This site, on a SET domain-containing protein from Planctomycetia, asks a binder to satisfy charged side chains, nonpolar patches and exposed backbone all at once. Much of it is loop, with acidic Asp73 and Glu133 and basic Lys78 set among residues such as Val76, Leu85 and Tyr132.

Target sequence: MWGFFVSEPGRGRLEPGGSNRMGTNQPDLIVRKVRGMGRGVFAGRAFRKGEVIEVCPVVRIEPTPTGSLGSLDHYVFKWGTNGSLAVALGYGSLYNHSAVANARFSPRLAKDDIVFRASRDIAAGEQILIDYEWTEDDYAAFRSPAK

The binder is a nanobody, numbered sequentially along its chain rather than by an antibody scheme.

Starting sequence: QVQLVESGGGLVQAGGSLRLSCAVSGRTFSINIAGWFRQAPGKEREFVAGIGWKSDKTYVADSAKGRFTISRDNAKNSVYLQMDSLKPEDTALYYCAAIIGKGGSFRVREDWYNYWGQGTQVTVSS

Here is the predicted structure of the unmutated complex.
């Protein structure tokens, strides 16, 4: 078991951590298996509301005649306004879904990247979650950030 | 990898009801939004209703509000369109469609939908 707050035997020789994770040797983002959800991205340190978690370059994906991307179907983002898709590099395509997400993502079409930002405080050890299912209001807010 | 099959279309008298079903198979885990579109003869395909695959969020087009209800049953991997108070102008080929890309909306924009069924005909007689 690889706890967010505890070193396991046979990997890294850091002191065993208690709850509240006082160490600063963790990477900012940690990939772990999540029961029933594949892999997920976890906070290796606290993030404050509004803080940028990660800026991920994207690789654009050309549509195929069949419309299927195989296993990539789960990892793609809508890109632009013409049905295009993209995979986020870094950890961008690995964030899991929650309807009560603690982070938001903002595609930047001109820069070919996605900014992931904490939408509330995220404690060290929490899974970082985004809402995959944007509503009309979410899409409008993305295009009009003054709102 | 995602396959959508519509059923439940047919001929119905004006004022009647139909329930359309969309059976979804394959990589259903990858779906974020499911929806219904329709295309009447000589018209552009238009959005009817959409529902979140992982949430209860729904959106129904103005032309169908109050008459059509979208729902889902994830245990059966199915999406439904209950159509009540049908009018002759509801006559169309009805398509089920799905979005796999993150960040899309329930919007009327068919170019956000990645997978499509073959359609089921609904004909409303006067």
């Amino acid at each position: 078991m690889w706890g967010f707050f505890v070193s396991e035997p046979g990997r890294g020789r850091l002191e065993p951590g208690g709850s509240n994770r006082m160490g600063t040797n963790q990477p900012d983002l940690i990939v772990r298996k999540v029961r029933g959800m594949g892999r997920g991205v976890f906070a290796g340190r606290a993030f404050r509301k509004g803080e940028v978690i990660e800026v991920c370059p994207v690789v654009r994906i050309e549509p195929t005649p069949t419309g299927s991307l195989g296993s990539l179907d789960h990892y793609v983002f809508k890109w632009g306004t013409n049905g295009s898709l993209a995979v986020a590099l870094g950890y961008g395509s690995l964030y899991n879904h929650s309807a009560v997400a603690n982070a938001r993502f903002s595609p930047r079409l001109a820069k070919d990247d996605i900014v992931f930002r904490a939408s509330r405080d995220i404690a060290a050890g929490e899974q970082i979650l985004i809402d995959y299912e944007w509503t009309e209001d979410d899409y409008a807010a993305f295009r009009s950030p003054a709102k | 990898q995602v396959q959508l099959v519509e059923s439940g279309g047919g001929l119905v008298q004006a004022g009647g009801s139909l329930r359309l079903s969309c059976a979804v198979s394959g990589r259903t885990f990858s779906i974020n939004i499911a929806g219904w579109f329709r295309q009447a003869p000589g018209k552009e395909r238009e959005f009817v209703a959409g529902i979140g695959w992982k949430s209860d969020k729904t959106y129904v087009a103005d032309s169908a509000k109050g008459r059509f209800t979208i729902s889902r049953d994830n245990a059966k991997n199915s999406v439904y369109l209950q159509m009540d108070s049908l009018k002759p102008e509801d006559t169309a080929l009805y398509y089920c469609a799905a979005i796999i890309g993150k960040g899309g909306s329930f919007r009327v924009r068919e170019d956000w939908y990645n997978y499509w069924g073959q359609g089921t005909q609904v004909t409303v007689s006067s």

At the start, the binder's CDR1 lies against target Gly70 to His74, CDR2 meets Glu133, and CDR3 pairs its backbone with Val76, Lys78 and Tyr132. Every structure here is modeled, and every verdict on binding is a prediction drawn from that model, not a measurement. Each mutant is compared with the baseline, the best design up to that point.

## Mutant 1: positions 99 and 114

Changing Ile99 to Glu and Asn114 to Arg, both in CDR3, is computed to be favorable. Ile99 only grazes target Lys78, whereas Glu forms a salt bridge with it. Asn114 has little contact either, but the longer Arg hydrogen-bonds to target Thr64 and the backbone of Pro65 and Gly67, and rests against Leu69. Both edits plausibly put idle positions to work, though their shares cannot be separated. Both enter the baseline.

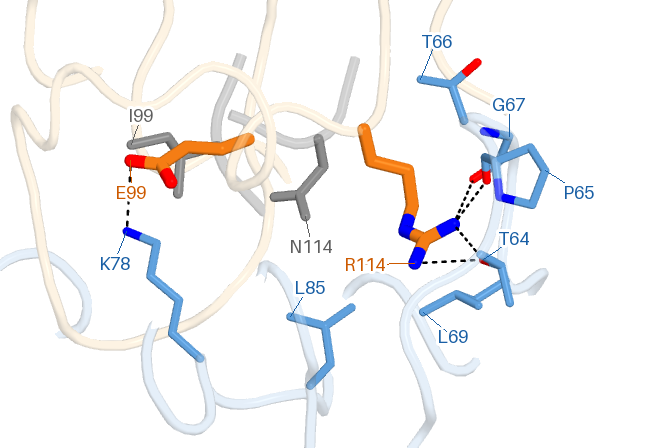
Ile99 to Glu and Asn114 to Arg near target Lys78, Thr64, Pro65 and Gly67, with old side chains gray, new ones orange and target residues blue. Here and below, any dashes link polar atoms that lie close in one sampled model; the text follows the consensus of the predictions, so the two can differ.

## Mutant 2: positions 54 and 101

With Lys54 to Arg in CDR2 and Gly101 to Val in CDR3, predicted affinity falls sharply. Arg54 adds a hydrogen bond to target His97 and a salt bridge with Glu133. Val101 presses against target Val76, Phe77, Lys78 and Leu85, which Gly only brushes. These apparent gains do not explain the result. A branched side chain may strain the loop, and binder Ile100 does lose contact with Val76, but neither edit is tested alone.

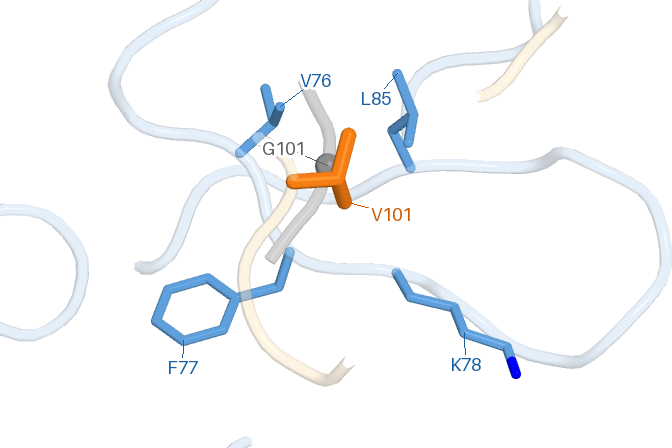
Gly101 to Val beside target Val76, Phe77, Lys78 and Leu85.

## Mutant 3: positions 54 and 115

Lys54 to Gln in CDR2, together with Tyr115 to Gln in CDR3, is expected to reduce affinity. Gln54 keeps the contact with target His97 and the backbone hydrogen bond to Glu133, but gives up a positive charge near that acid. Gln115 still hydrogen-bonds to target Asp73, yet loses Tyr's bond to Ser68 and its packing against Gly67, Ser68 and Asp73. Either the missing charge or the missing ring could be responsible.

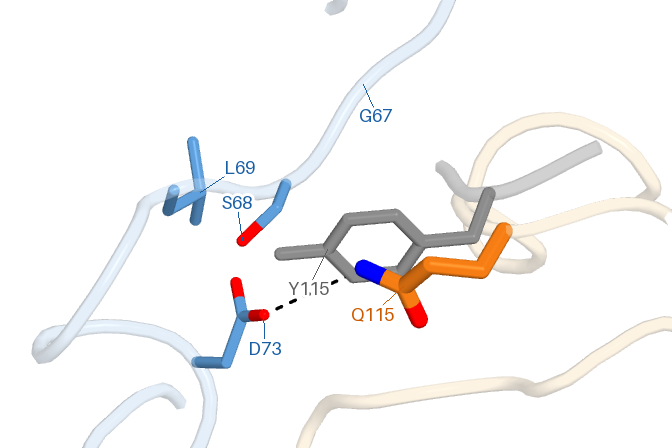
Tyr115 to Gln near target Gly67, Ser68 and Asp73.

## Mutant 4: positions 103 and 104

The CDR3 edits Gly103 to Pro and Gly104 to Glu give a mutant expected to be a far weaker binder. In the baseline, both glycines hydrogen-bond through their backbone to target Lys78, and Gly103 also pairs with the backbone of Tyr132. The mutant cannot be placed reliably, so its contacts are unknown. Pro lacks an amide hydrogen and both replacements restrict the backbone, which may disrupt this close fit.

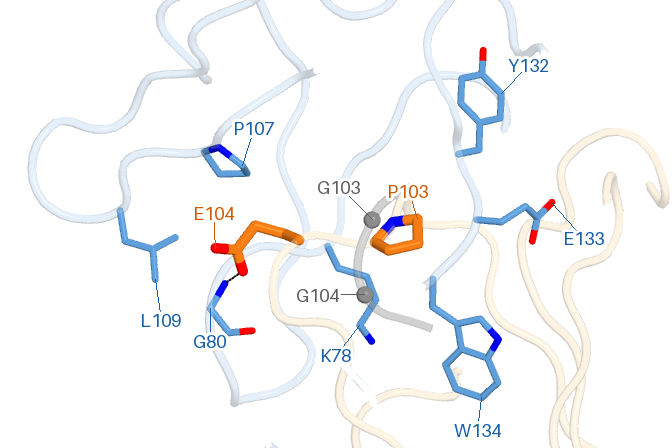
Gly103 to Pro and Gly104 to Glu, with target Lys78, Tyr132, Glu133 and Trp134.

## Mutant 5: positions 101 and 112

Gly101 to Met with Trp112 to Pro, both in CDR3, is computed to be strongly unfavorable. No dependable binding mode emerges. Pro removes a large ring that covers target Lys78, Gly80, Thr81 and Gly83, while Met adds bulk where Gly sits close to Val76 and Phe77. Lost packing, crowding or a distorted loop could each contribute.

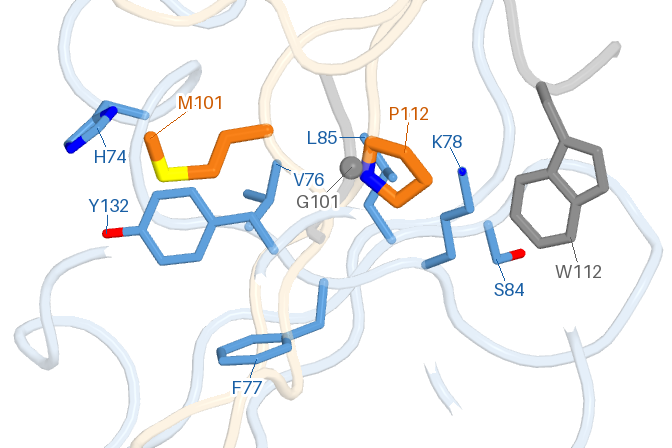
Gly101 to Met and Trp112 to Pro, laid onto the baseline's pose, near target Val76, Phe77, Lys78 and Leu85.

## Mutant 6: position 112

Predicted affinity rises with the single CDR3 edit Trp112 to Tyr. Like Trp, Tyr lies against target Lys78 and Gly83. It trades packing against Gly80 and Thr81 for contact with Leu85 and a hydrogen bond to the Gly80 backbone. A smaller ring with a polar tip seems to suit this loop, which offers both nonpolar surface and backbone partners. Tyr112 joins the baseline.

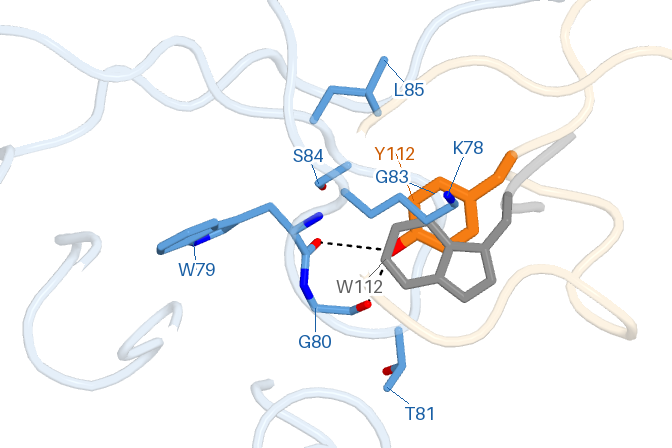
Trp112 to Tyr beside target Lys78, Gly80, Gly83 and Leu85.

## Mutant 7: positions 55 and 109

Ser55 to His in CDR2 and Arg109 to Gln in CDR3 together yield what is expected to be a weaker binder. Ser55 hydrogen-bonds to target Glu133 through both side chain and backbone, whereas His merely leans on it. Arg109 bonds to the backbone of target Thr81, while the shorter Gln finds no lasting partner. Binder Tyr112 picks up a bond to Thr81, but this apparently does not make up for the losses.

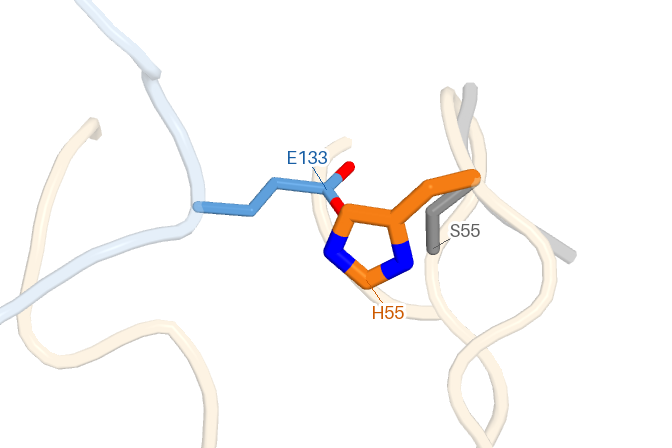
Ser55 to His next to target Glu133.

## Mutant 8: positions 29 and 102

Phe29 to Ser in CDR1, combined with Lys102 to Leu in CDR3, is expected to reduce affinity greatly. The model settles on no trustworthy complex. In the baseline, Phe29 rests on target His74. Lys102 hydrogen-bonds to the His74 backbone, lies along Phe77 and Tyr132, and pairs its own backbone with Val76 and Lys78. Leu cannot supply the terminal amine, nor Ser the ring, and either loss may matter.

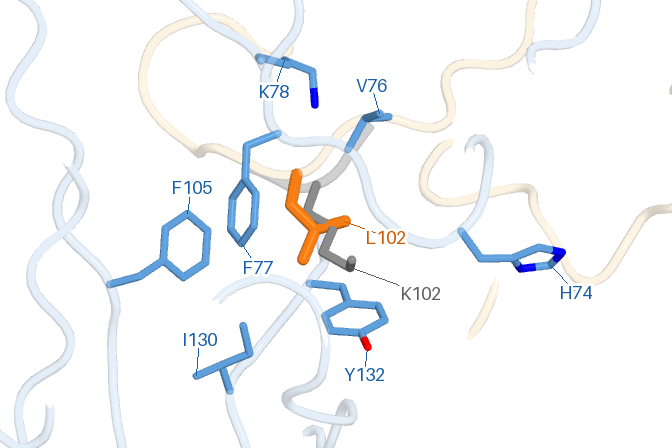
Lys102 to Leu among target His74, Val76, Phe77 and Tyr132.

## Mutant 9: positions 54 and 103

When Lys54 changes to Glu in CDR2 and Gly103 to His in CDR3, predicted affinity falls steeply. Glu54 keeps contact with target His97 but loses Tyr132 and the backbone bond to Glu133, perhaps because the two acids repel. Binder Ser55 loses its backbone bond to Glu133 too. His103 still pairs with Tyr132 and now contacts target Lys78, Thr135 and Tyr139, but its backbone bond to Lys78 disappears. The added bulk may displace the loop, although the charge reversal could also account for the drop.

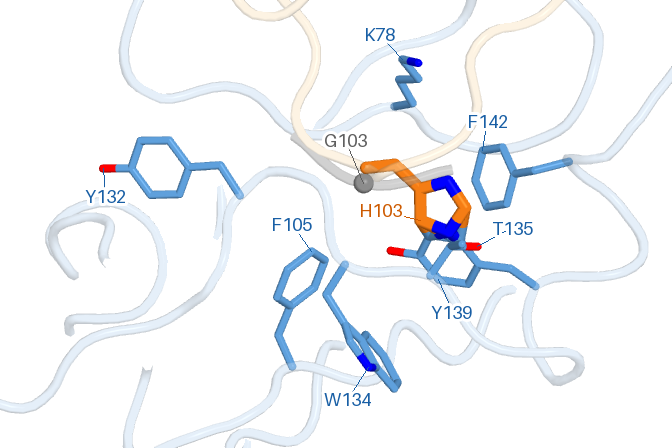
Gly103 to His near target Lys78, Tyr132, Thr135 and Tyr139.

## Mutant 10: position 115

Tyr115 to Phe in CDR3 leaves predicted affinity essentially unchanged. The ring stays against target Gly67 and Ser68, while the hydrogen bond to Ser68 and all contact with Asp73 vanish. The hydroxyl therefore seems to add little, perhaps because water serves those partners about as well. The baseline keeps Tyr.

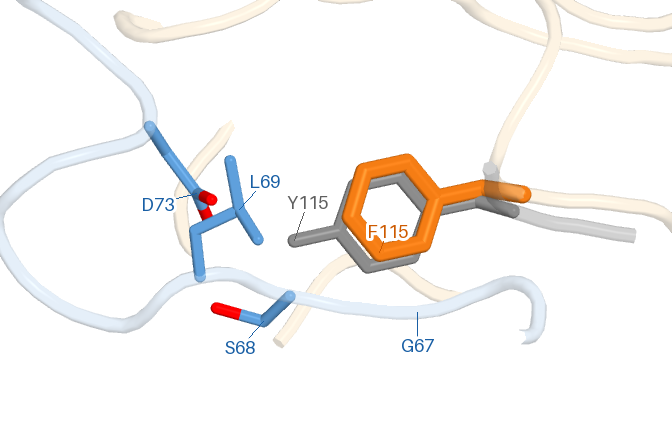
Tyr115 to Phe near target Gly67, Ser68 and Asp73.

## Mutant 11: positions 103 and 115

The CDR3 pair Gly103 to Arg and Tyr115 to Gly is computed to be highly unfavorable. The binder's placement becomes too uncertain to read contacts from. Arg puts a long, charged side chain where Gly approaches the backbone of target Tyr132, and Gly115 removes the ring from Gly67 and Ser68. Both are plausible costs.

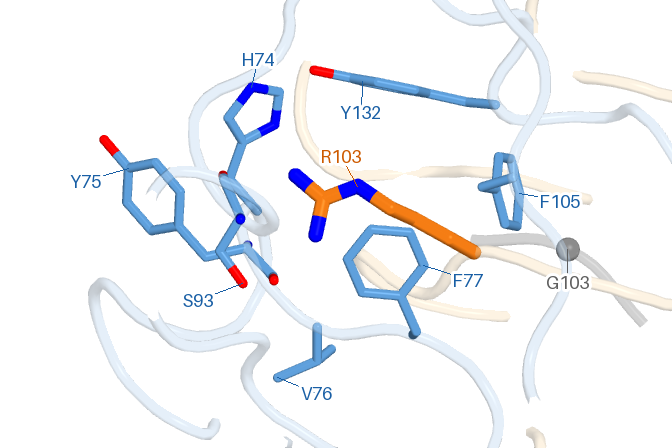
Gly103 to Arg, laid onto the baseline's pose, near target Val76, Phe77 and Tyr132.

## Mutant 12: positions 54 and 100

Lys54 to Arg in CDR2, this time with Ile100 to Ser in CDR3, is expected to enhance affinity. Arg54 retains target His97 and the backbone bond to Glu133 but leaves Tyr132. Ser100 exchanges Ile's packing against target Asp73, Val76 and Leu85 for a hydrogen bond to Asp73, plausibly a better match for a carboxylate.

The binder also shifts, bringing its Asn32 onto target Tyr132 and its Tyr59 onto Phe142, while Gly101 and Gly103 give up backbone bonds to Lys78. Neither edit can take sole credit, but Arg54 is evidently acceptable here, which casts suspicion on Val101 in mutant 2. Arg54 and Ser100 both enter the baseline.

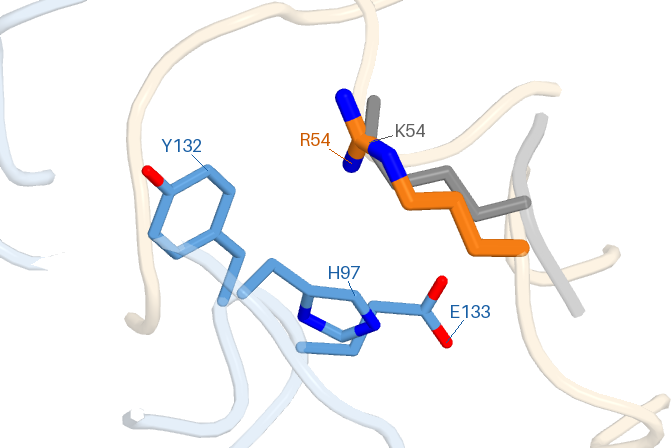
Lys54 to Arg beside target His97, Tyr132 and Glu133.

## Mutant 13: positions 59 and 114

A much weaker binder is expected from Tyr59 to Phe in CDR2 plus Arg114 to His in CDR3. Phe59 preserves the contact with target Phe142. His114 touches target Gly67 and Leu85, but loses Arg's packing against Pro65 and Thr66, its hydrogen bond to the Gly67 backbone and the salt bridge it makes with Asp73 in this baseline. The binder moves as well. The shorter, mostly neutral His is the likelier cause, though it is not isolated.

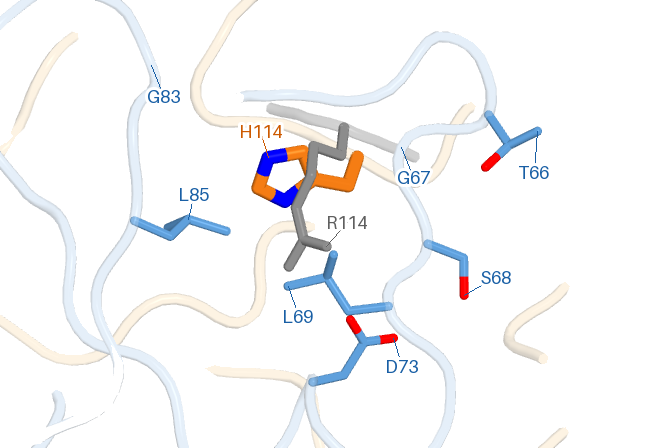
Arg114 to His near target Thr66, Gly67, Asp73 and Leu85.

## Mutant 14: positions 102 and 114

Predicted affinity falls a long way with Lys102 to Tyr and Arg114 to Ile, both in CDR3. The model offers no credible arrangement of the two proteins. Tyr replaces the slender Lys that reaches the backbone of target His74, and Ile cannot reproduce Arg's polar bonds to Gly67 and Asp73. Losing both long, basic side chains probably removes anchoring for the loop.

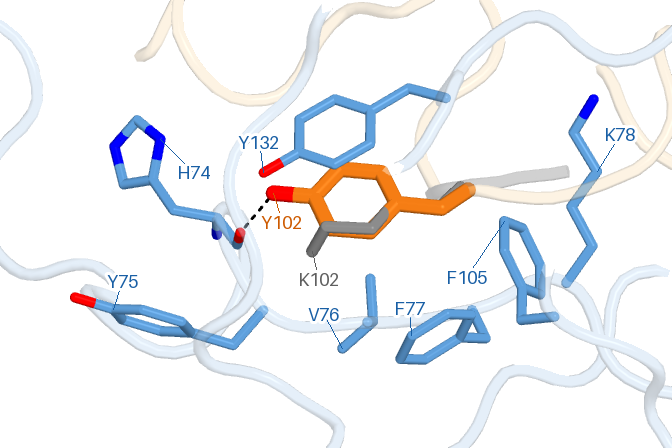
Lys102 to Tyr among target His74, Val76, Phe77 and Tyr132.

## Mutant 15: positions 59 and 104

Tyr59 to Leu in CDR2 with Gly104 to Ala in CDR3 is computed to be unfavorable. Leu59 loses the aromatic contact with target Phe142 and only skims Trp134. Position 104 makes little contact either way, with Gly near target Lys78, Trp134 and Thr135, and Ala near Asp138. The lost ring is the visible cost, although Ala may also restrict the loop.

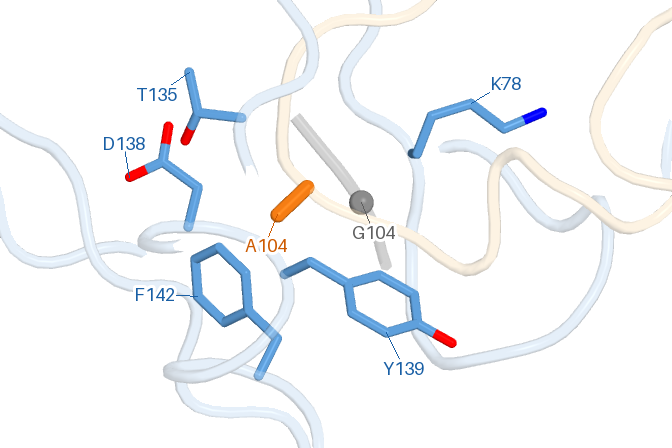
Gly104 to Ala near target Lys78, Thr135 and Asp138.

## The resulting design

The best design overall is mutant 12, which carries Lys54 to Arg, Ile99 to Glu, Ile100 to Ser, Trp112 to Tyr and Asn114 to Arg. It is expected to be a far stronger binder than the starting nanobody, and its interface is modeled with confidence.

Final sequence: QVQLVESGGGLVQAGGSLRLSCAVSGRTFSINIAGWFRQAPGKEREFVAGIGWRSDKTYVADSAKGRFTISRDNAKNSVYLQMDSLKPEDTALYYCAAESGKGGSFRVREDYYRYWGQGTQVTVSS

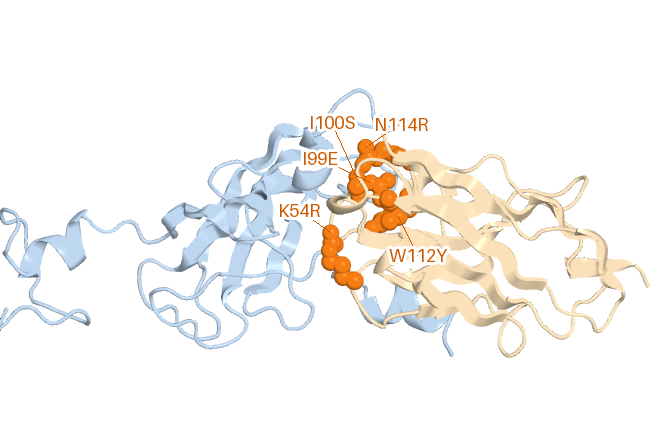
The whole final complex, with the target pale blue, the binder pale orange and side chains that differ from the start as orange spheres.

## What this target wants

The predictions favor a CDR3 that pairs its backbone with target Val76, Lys78 and Tyr132, with Lys at binder position 102 and Gly at 101, 103 and 104. Around that core they favor matched polar groups: Glu99 for target Lys78, a small hydroxyl at 100 for Asp73, and a long, basic Arg114 for Asp73 and the Gly67 backbone. Near target Glu133, they favor a basic residue at 54 and Ser at 55.

Aromatic rings are favored at binder position 112 against target Lys78, where Tyr outdoes Trp, at 115 against Gly67 and Ser68, where Tyr and Phe are comparable, and more tentatively at 59 against Phe142.

The predictions argue against bulk or proline at the CDR3 glycines, replacing Lys102 or Arg114, an acid at 54, and removing those rings, even when a mutant gains contacts elsewhere. Only the edits at 112 to Tyr and 115 to Phe are tested alone, so the other preferences remain inferences from paired edits.